The target is a tetratricopeptide repeat protein from Muribaculaceae: MSIPSHILNLIENNAVDEAIVSLDRFIEESGDSAEAYFQRGKLHWQAGHRREAINDYHRAVDIDSASPAREALRLSMSIMNFYNTDLYNP

The starting binder is an antibody Fv: VH: QVQLVQSGGGLVQPGGSLRVSCAASGFTLSDYDMDWVRQAPGKGFEWVGRSENILEGYTTEYAASVRGRFTISRHTSEDLLYLELNTVKTEDTAVYFCARLTLRLSPKGLLTLITDIWGQGTMVTVSS VL: DIQMTQSPSSVSASVGDRVIITCRASQGILYMVAWYQQKPGRAPRLLIYDASNLQSGVPSRFSGRGSGTEFTLTINSLQPEDFATYYCQQVYREQHTFGGGTKVEIK

Here is the predicted structure of the unmutated complex.
């Protein structure tokens, strides 16, 4: 299922919070979409929601192993591990 | 042993201000993201806000119900967490808890959070 | 915000009973649910994280299951110390929201 053009416009115009809310609704109504998870992951990352971003990238890769979310996941996990060196596996 | 010890609180009039404090015992508070959560008498829990750890610069986030009125801060040299309640309303009457967040990587590769340590709670009563 | 609807609001039970508490999320939250026990005047105690994982030091009579939007906490063979209020919490989004609670009372 392709992302609707009105959501793509929100992303292009950097309306981060509105785009996330619109993608939430789109995913709930239309089901899983690797592209939708990838785009929502990027928006979460931009908003400083690192955990949510990583989880969306992981969901995108689970759906489509060739998704660009694969590289995004590797990079974002590297950063998350830096901020959480002593905490993530006590 | 690992625990969170809270202090402050008490009675305050509507429109007033009050500070509650949270200190770690057995671990370094600045290494952890920390939540404030409140519970009105006889009610459930409401998330109040979060202070991210020192590597994140102690950045903060707030629930809409308190944004602009409450401030979360950290004492840089004493390793303390504060919640400052300003312009308080009667609906702010609650027990306030500080809580430690621990990030986990699940076996399926997802990041989850555990709220593993809670302070004992601090009562704030807003009454005229 | 993700709403967590918890049921029942209370249950009367006897020692040895099996108690089941249900929590429903307003949208899919994967398995990112925690369960807490709270006794009057005390802080909550974490029982279950990630829907089904038992926290260290919690008796095995507590169990959790669920994913997506439906989650349960089960107390198998209720003990006297289990009379308390139980809460679910979603940890899927940054603004963690809680269920309304289930008070487990002695019959």
């Amino acid at each position: 299922m392709s992302i609707p053009s009105h959501i793509l416009n929100l992303i292009e115009n950097n309306a981060v919070d509105e785009a996330i809310v619109s993608l939430d609704r789109f995913i709930e109504e239309s089901g899983d979409s690797a592209e939708a998870y990838f785009q929502r992951g990027k928006l979460h990352w931009q908003a400083g929601h690192r955990r949510e971003a990583i989880n969306d990238y992981h969901r995108a890769v689970d759906i489509d192993s060739a998704s660009p979310a694969r590289e995004a996941l590797r990079l974002s996990m590297s950063i998350m591990n830096f901020y959480n060196t002593d905490l993530y596996n006590p | 042993q690992v625990q969170l010890v809270q202090s402050g609180g008490g009675l305050v009039q509507p429109g007033g201000s009050l500070r509650v404090s949270c200190a770690a015992s057995g671990f370094t508070l600045s290494d952890y993201d920390m939540d404030w959560v409140r519970q009105a008498p006889g009610k459930g829990f409401e998330w109040v806000g979060r202070s991210e750890n020192i590597l994140e610069g102690y950045t903060t986030e707030y629930a809409a119900s308190v944004r602009g009125r409450f401030t979360i801060s950290r004492h840089t040299s004493e390793d303390l967490l504060y919640l400052e309640l300003n312009t308080v309303k009667t609906e702010d009457t609650a027990v306030y808890f500080c809580a430690r967040l621990t990030l986990r990587l699940s076996p399926k590769g997802l990041l989850t959070l555990i709220t593993d340590i809670w302070g004992q709670g601090t009562m704030v009563t807003v009454s005229s | 915000d993700i709403q967590m609807t918890q049921s029942p609001s209370s249950v009367s039970a006897s020692v040895g009973d099996r108690v089941i508490i249900t929590c429903r999320a307003s949208q899919g939250i994967l398995y990112m649910v925690a369960w807490y026990q709270q006794k009057p005047g005390r802080a909550p105690r974490l029982l279950i994280y990630d829907a089904s994982n038992l926290q260290s030091g919690v008796p095995s009579r507590f169990s959790g299951r669920g994913s997506g939007t439906e989650f349960t906490l089960t107390i198998n063979s209720l003990q006297p110390e289990d009379f308390a209020t139980y809460y679910c919490q979603q940890v899927y989004r940054e603004q963690h929201t809680f269920g309304g609670g289930t008070k487990v009372e002695i019959k």

The site is mostly helical, with a polar stretch around target R51, N55 and H58 beside hydrophobic I54 and M80. Heavy-chain L111 in CDR-H3 reaches both parts, while CDR-H2 meets target R50 and Y83, and light-chain CDR-L3 faces target D24, R40 and E52. Numbering is sequential along each chain, not an antibody scheme. All structures and outcomes here are model predictions rather than experimental results. Each variant is built on and compared with the best design so far, called the reference.

Heavy-chain G109D/L113I with light-chain G28A/V91I moves predicted binding sharply downward. The variant has no reliable pose. In the reference, heavy-chain L113 rests on target R51, and the backbones of light-chain G28 and V91 hydrogen-bond to target E28 and R51, respectively. Replacing the glycines may restrict the loop conformations that support these contacts.

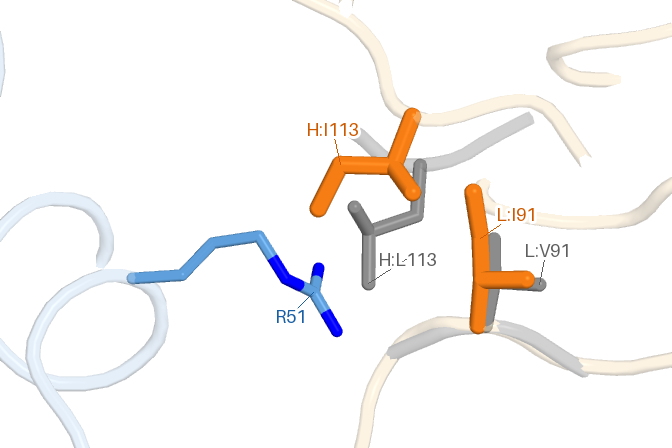
Heavy-chain L113I and light-chain V91I are overlaid on the reference pose near target R51, with old side chains gray, new ones orange and target residues blue. Here and below, any dashes link polar atoms that lie close in one sampled model; the text follows the consensus of the predictions, so the two can differ.

If the binder takes on heavy-chain L111M and light-chain Y92H, its engagement is expected to be severely impaired. Heavy-chain L111 lies against target R51, I54 and M80, and light-chain Y92 hydrogen-bonds to target R40. Methionine is more flexible and histidine shorter, so either could loosen the fit, but their placement is uncertain.

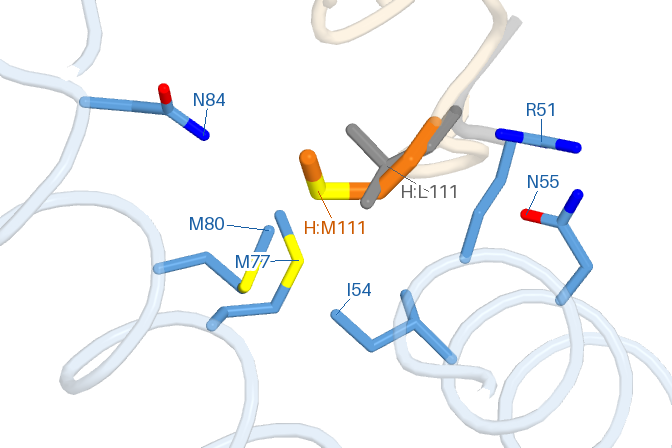
Heavy-chain L111M is shown with target R51, I54, N55 and M80.

When heavy-chain K108R/L110I and light-chain V91L are modeled, the complex is strongly destabilized. No dependable geometry emerges. The mutations are conservative, but altered shapes could disturb heavy-chain L110 against target N55 and H58, or the backbone bond from light-chain V91 to target R51.

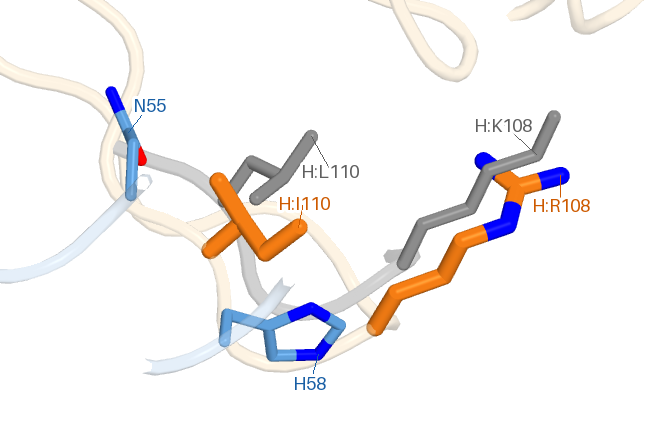
Heavy-chain K108R/L110I is shown with target N55 and H58.

Consider heavy-chain N53A with light-chain Y92E: relative to the reference, predicted affinity is greatly lowered. Heavy-chain N53 only grazes target Y83 and N84, whereas light-chain Y92 bonds to target R40. Glutamate complements arginine in charge but lacks tyrosine's ring and reach, a possible cost that the unresolved pose cannot confirm.

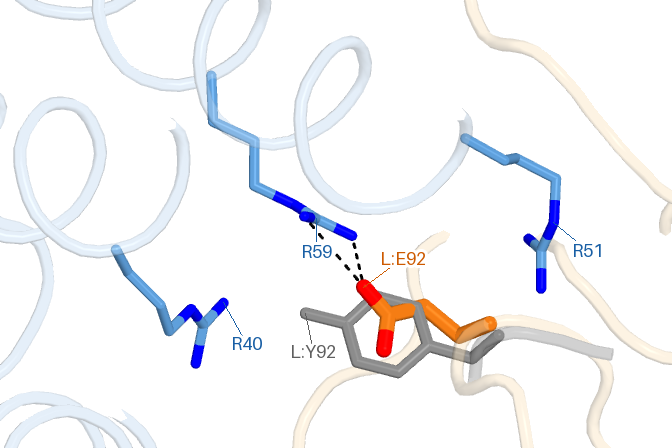
Light-chain Y92E is shown with target R40, R51 and R59.

For heavy-chain Y32G/T102S/L111A with light-chain R93I, the direction of predicted binding is steeply downward. The binder cannot be placed with confidence. Alanine removes most of the heavy-chain L111 side chain that covers target I54 and M80, and isoleucine cannot reproduce the salt bridge from light-chain R93 to target D24. Either loss may contribute.

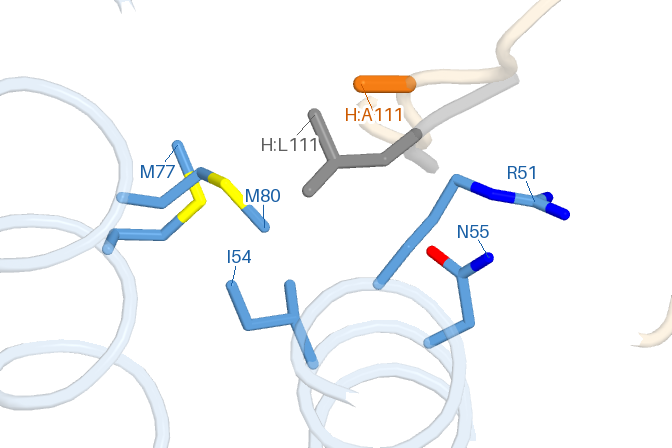
Heavy-chain L111A is overlaid on the reference pose near target R51, I54 and M80.

With heavy-chain L105F/L113P, predicted engagement is heavily impaired. In the reference, heavy-chain L105 skims target M77 and Y88, while heavy-chain L113 leans on target R51. The new arrangement is uncertain, although proline could distort CDR-H3 and phenylalanine could crowd it.

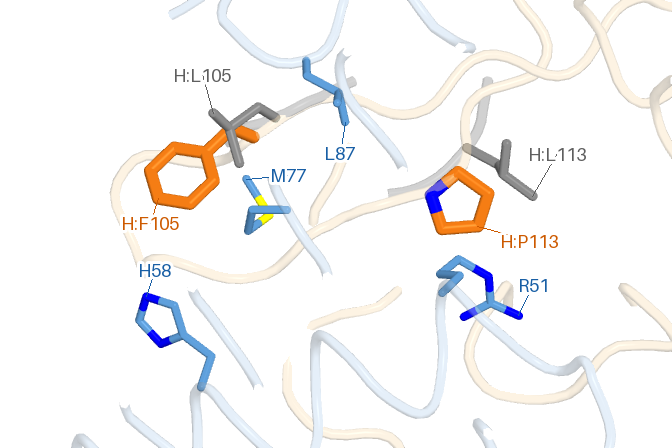
Heavy-chain L105F/L113P is shown with target R51, H58, M77 and L87.

Modeling heavy-chain L103I with light-chain L30D stabilizes the complex, and this variant becomes the reference. Light-chain L30 hardly reaches target R59, but the aspartate forms a salt bridge with it. Heavy-chain residue 103 trades target R51, M80 and N84 for L87, while heavy-chain K108 loses its backbone bond to target H58 and heavy-chain L113 its contact with target R51. The new charge pair plausibly outweighs these losses, though its effect is not isolated.

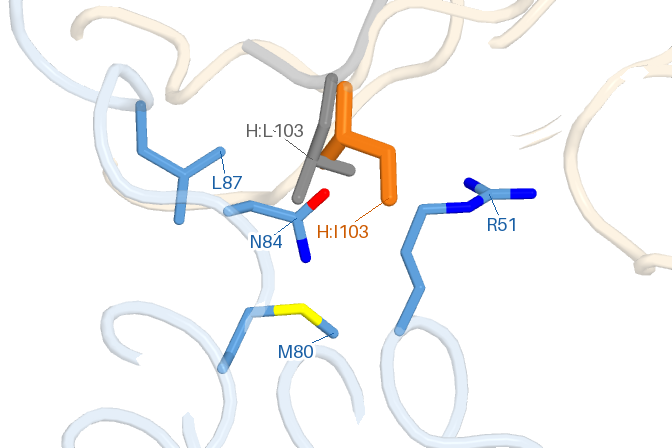
Heavy-chain L103I is shown with target R51, M80, N84 and L87.

Consider heavy-chain L55A/E56N/T102I: predicted affinity is raised, and the mutations are carried forward. Heavy-chain A55 still meets target Y83, and heavy-chain I102 has no consistent contact. Heavy-chain N56 replaces the glutamate's salt bridge to target R50 with a hydrogen bond, while heavy-chain E52 takes over the bridge. This shared hold on the arginine, along with new contact between heavy-chain E61 and target H49, may explain the gain.

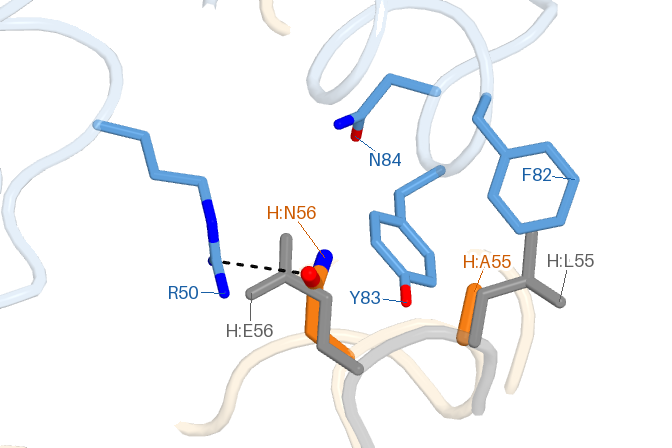
Heavy-chain L55A/E56N is shown with target R50 and Y83.

Heavy-chain Y32Q/R104T with light-chain E94R moves predicted binding downward. The light-chain charge reversal turns repulsion from target E52 into a salt bridge and adds a hydrogen bond to target H49, but gives up the reference's bridge to target R51. Heavy-chain E52 also loses its bridge to target R50, and heavy-chain E61 releases target H49. These losses appear to exceed the local benefit.

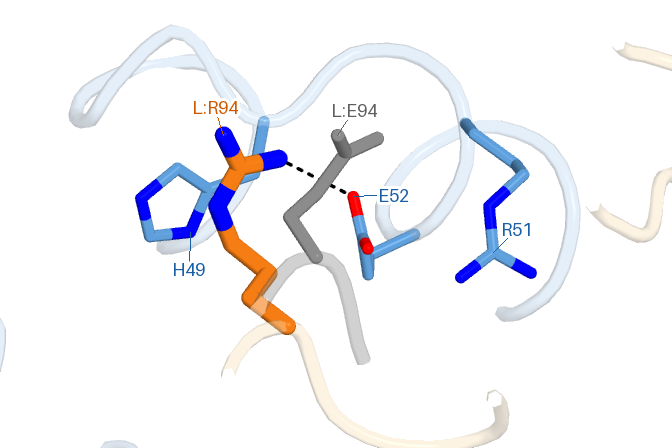
Light-chain E94R is shown with target H49, R51 and E52.

If the binder acquires heavy-chain K108R/L111M and light-chain D30L/Y92N, its engagement is expected to be greatly impaired. There is no trustworthy pose to inspect. The light-chain mutations remove both the acid and the ring that contact target R59, which may compound any poorer fit of heavy-chain M111.

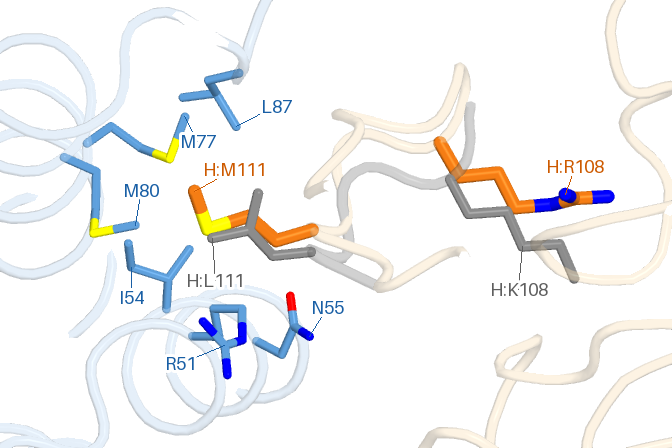
Heavy-chain K108R/L111M is shown with target R51, I54, N55 and M80.

When heavy-chain Y32F/L111I and light-chain Y92F are modeled, the complex is destabilized. Heavy-chain I111 still sits against target R51, I54 and M80 and bonds to target N55, but its backbone bond to target R51 disappears. Light-chain F92, lacking a hydroxyl, no longer bonds to target R40, and heavy-chain E61 disengages from target H49. Closer contact between heavy-chain F32 and target D86 apparently cannot compensate.

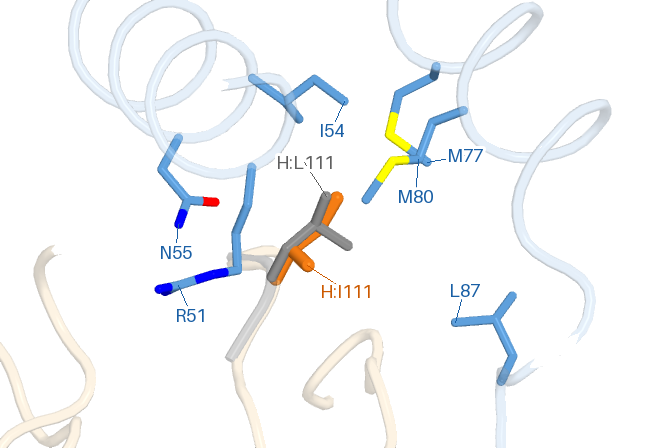
Heavy-chain L111I is shown with target R51, I54, N55 and M80.

Consider heavy-chain Y32L/L110V/L111Y: predicted affinity falls far below that of the reference. The binding mode is unresolved. Heavy-chain V110 may be too short to span target N55 and H58, and heavy-chain Y111 too bulky for the space beside target I54 and M80.

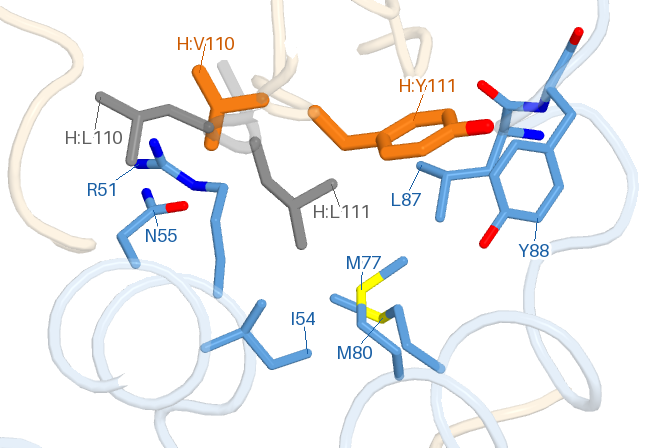
Heavy-chain L110V/L111Y is overlaid on the reference pose near target I54, N55 and M80.

For heavy-chain L105K/K108S with light-chain V91T/E94D, the direction of predicted binding is upward, making this the reference. Heavy-chain S108 restores the backbone bond to target H58, while heavy-chain K105 stays peripheral. Light-chain T91 and D94 preserve, respectively, the backbone bond and salt bridge to target R51. Between them, light-chain Y92 gains a backbone bond to target R51, and light-chain R93 a salt bridge to target E52. The shorter acid and valine-sized threonine may let CDR-L3 settle closer, but no single mutation can be credited.

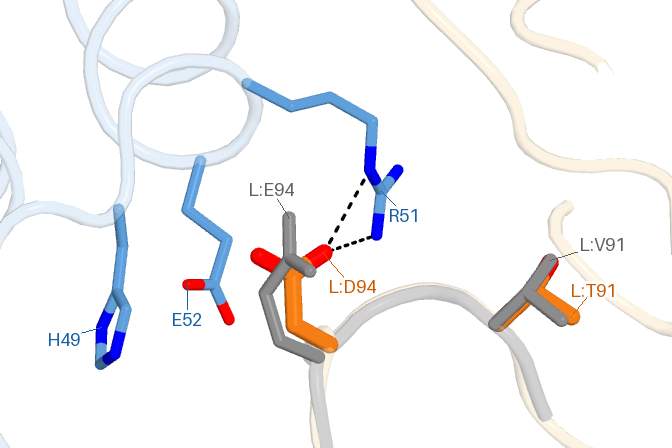
Light-chain V91T/E94D is shown with target H49, R51 and E52.

With heavy-chain L110K and light-chain Y92F, predicted engagement is severely impaired. Heavy-chain K110 keeps leucine's contacts and adds a salt bridge to target D62, and heavy-chain G109 gains a backbone bond to target H58. However, hydrogen bonds from light-chain residue 92 to target R40 and from heavy-chain E61 to target H49 again vanish. The missing hydroxyl and the cost of partly burying lysine may matter, but the contacts do not explain so large a drop.

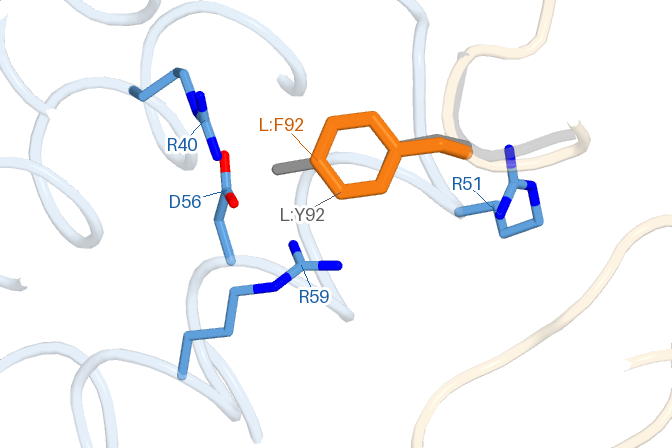
Light-chain Y92F is shown with target R40, R51, D56 and R59.

Modeling heavy-chain I103V/L111T with light-chain D30S strongly destabilizes the complex. Smaller, more polar heavy-chain T111 loses contact with target I54 and M80, along with its backbone bond to target R51. Light-chain S30 cannot sustain the salt bridge to target R59, and light-chain T91 stops bonding to target R51. Hydrophobic and polar losses probably combine.

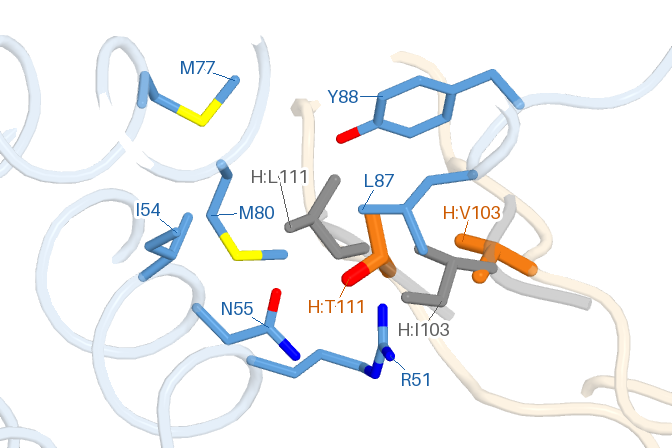
Heavy-chain I103V/L111T is shown with target R51, I54, M80 and Y88.

Consider heavy-chain T112Y with light-chain R93K/D94S: predicted affinity is sharply lowered. Despite retaining positive charge, light-chain K93 loses the bridges to target D24 and E52. Light-chain S94 hydrogen-bonds to target E52 but forfeits the bridge to target R51. The binder shifts, loosening heavy-chain L111 and bringing heavy-chain R50 near like-charged target R51, which suggests that the CDR-L3 charge pairs help orient it.

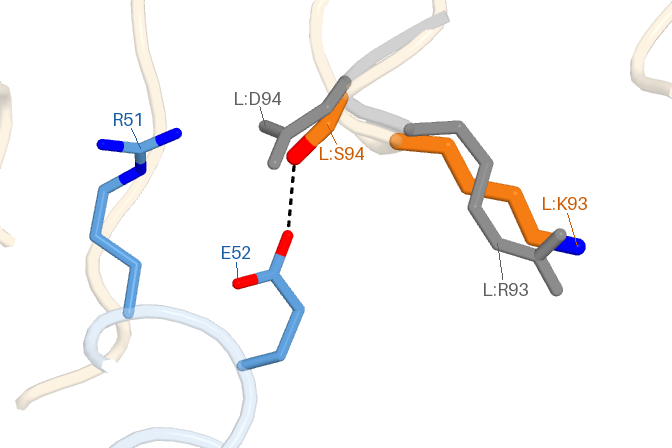
Light-chain R93K/D94S is shown near target R51 and E52, with the reference overlaid on the new pose.

Heavy-chain A55I with light-chain T91N moves predicted binding downward. The new residues keep their respective partners, target Y83 and R51, but light-chain Y92 loses its backbone bond to target R51 and heavy-chain E61 its bond to target H49. The larger side chains may act indirectly by displacing their loops.

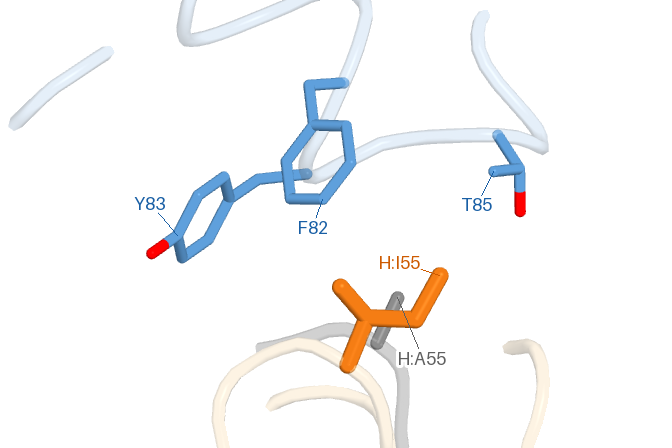
Heavy-chain A55I is shown with target F82, Y83 and T85.

If the binder takes on heavy-chain L111T and light-chain Y92I, its engagement is expected to be greatly impaired. No convincing pose forms. Threonine offers target I54 and M80 less hydrophobic surface, and isoleucine has no hydroxyl for target R40, so both mutations may contribute.

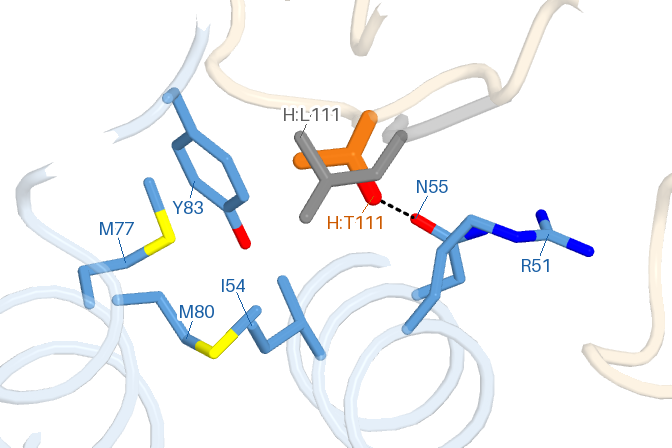
Heavy-chain L111T is shown with target R51, I54, N55 and M80.

The best design, predicted to bind far better than the start, carries heavy-chain L55A/E56N/T102I/L103I/L105K/K108S and light-chain L30D/V91T/E94D: VH: QVQLVQSGGGLVQPGGSLRVSCAASGFTLSDYDMDWVRQAPGKGFEWVGRSENIANGYTTEYAASVRGRFTISRHTSEDLLYLELNTVKTEDTAVYFCARLIIRKSPSGLLTLITDIWGQGTMVTVSS VL: DIQMTQSPSSVSASVGDRVIITCRASQGIDYMVAWYQQKPGRAPRLLIYDASNLQSGVPSRFSGRGSGTEFTLTINSLQPEDFATYYCQQTYRDQHTFGGGTKVEIK

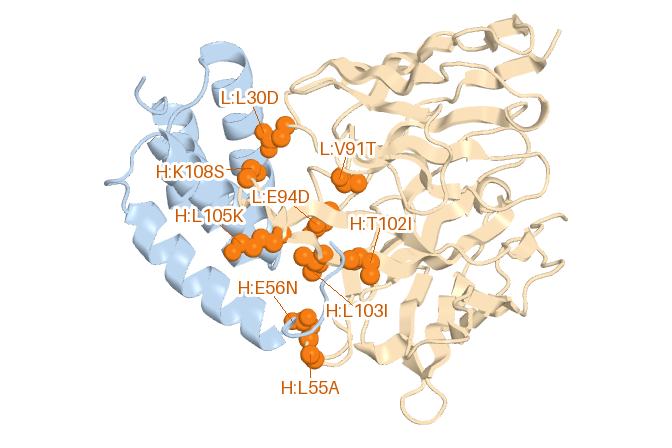
The final complex is shown with the target pale blue, the binder pale orange and the side chains that differ from the start as orange spheres.

Against this target, the predictions favor a closely fitted hydrophobic center surrounded by complementary polar groups. Leucine at heavy-chain 111 covers target R51, I54 and M80 while its backbone bonds to target R51 and N55, and leucine at heavy-chain 110 spans target N55 and H58. Tyrosine at light-chain 92 supplies a hydroxyl for target R40 and a ring for target R59. Every variant altering these positions fares worse, although always with other mutations present.

Around that center, the predictions favor aspartates at light-chain 30 and 94 for target R59 and R51, and arginine at light-chain 93 for target D24 and E52. Heavy-chain E52 and N56 suit target R50, and heavy-chain E61 suits target H49. Compact residues appear preferable at heavy-chain 55 and 108 and light-chain 91. The changes to avoid are reshaping the central leucines, removing the tyrosine hydroxyl, enlarging the compact positions, and gaining one salt bridge at the expense of the surrounding bonds.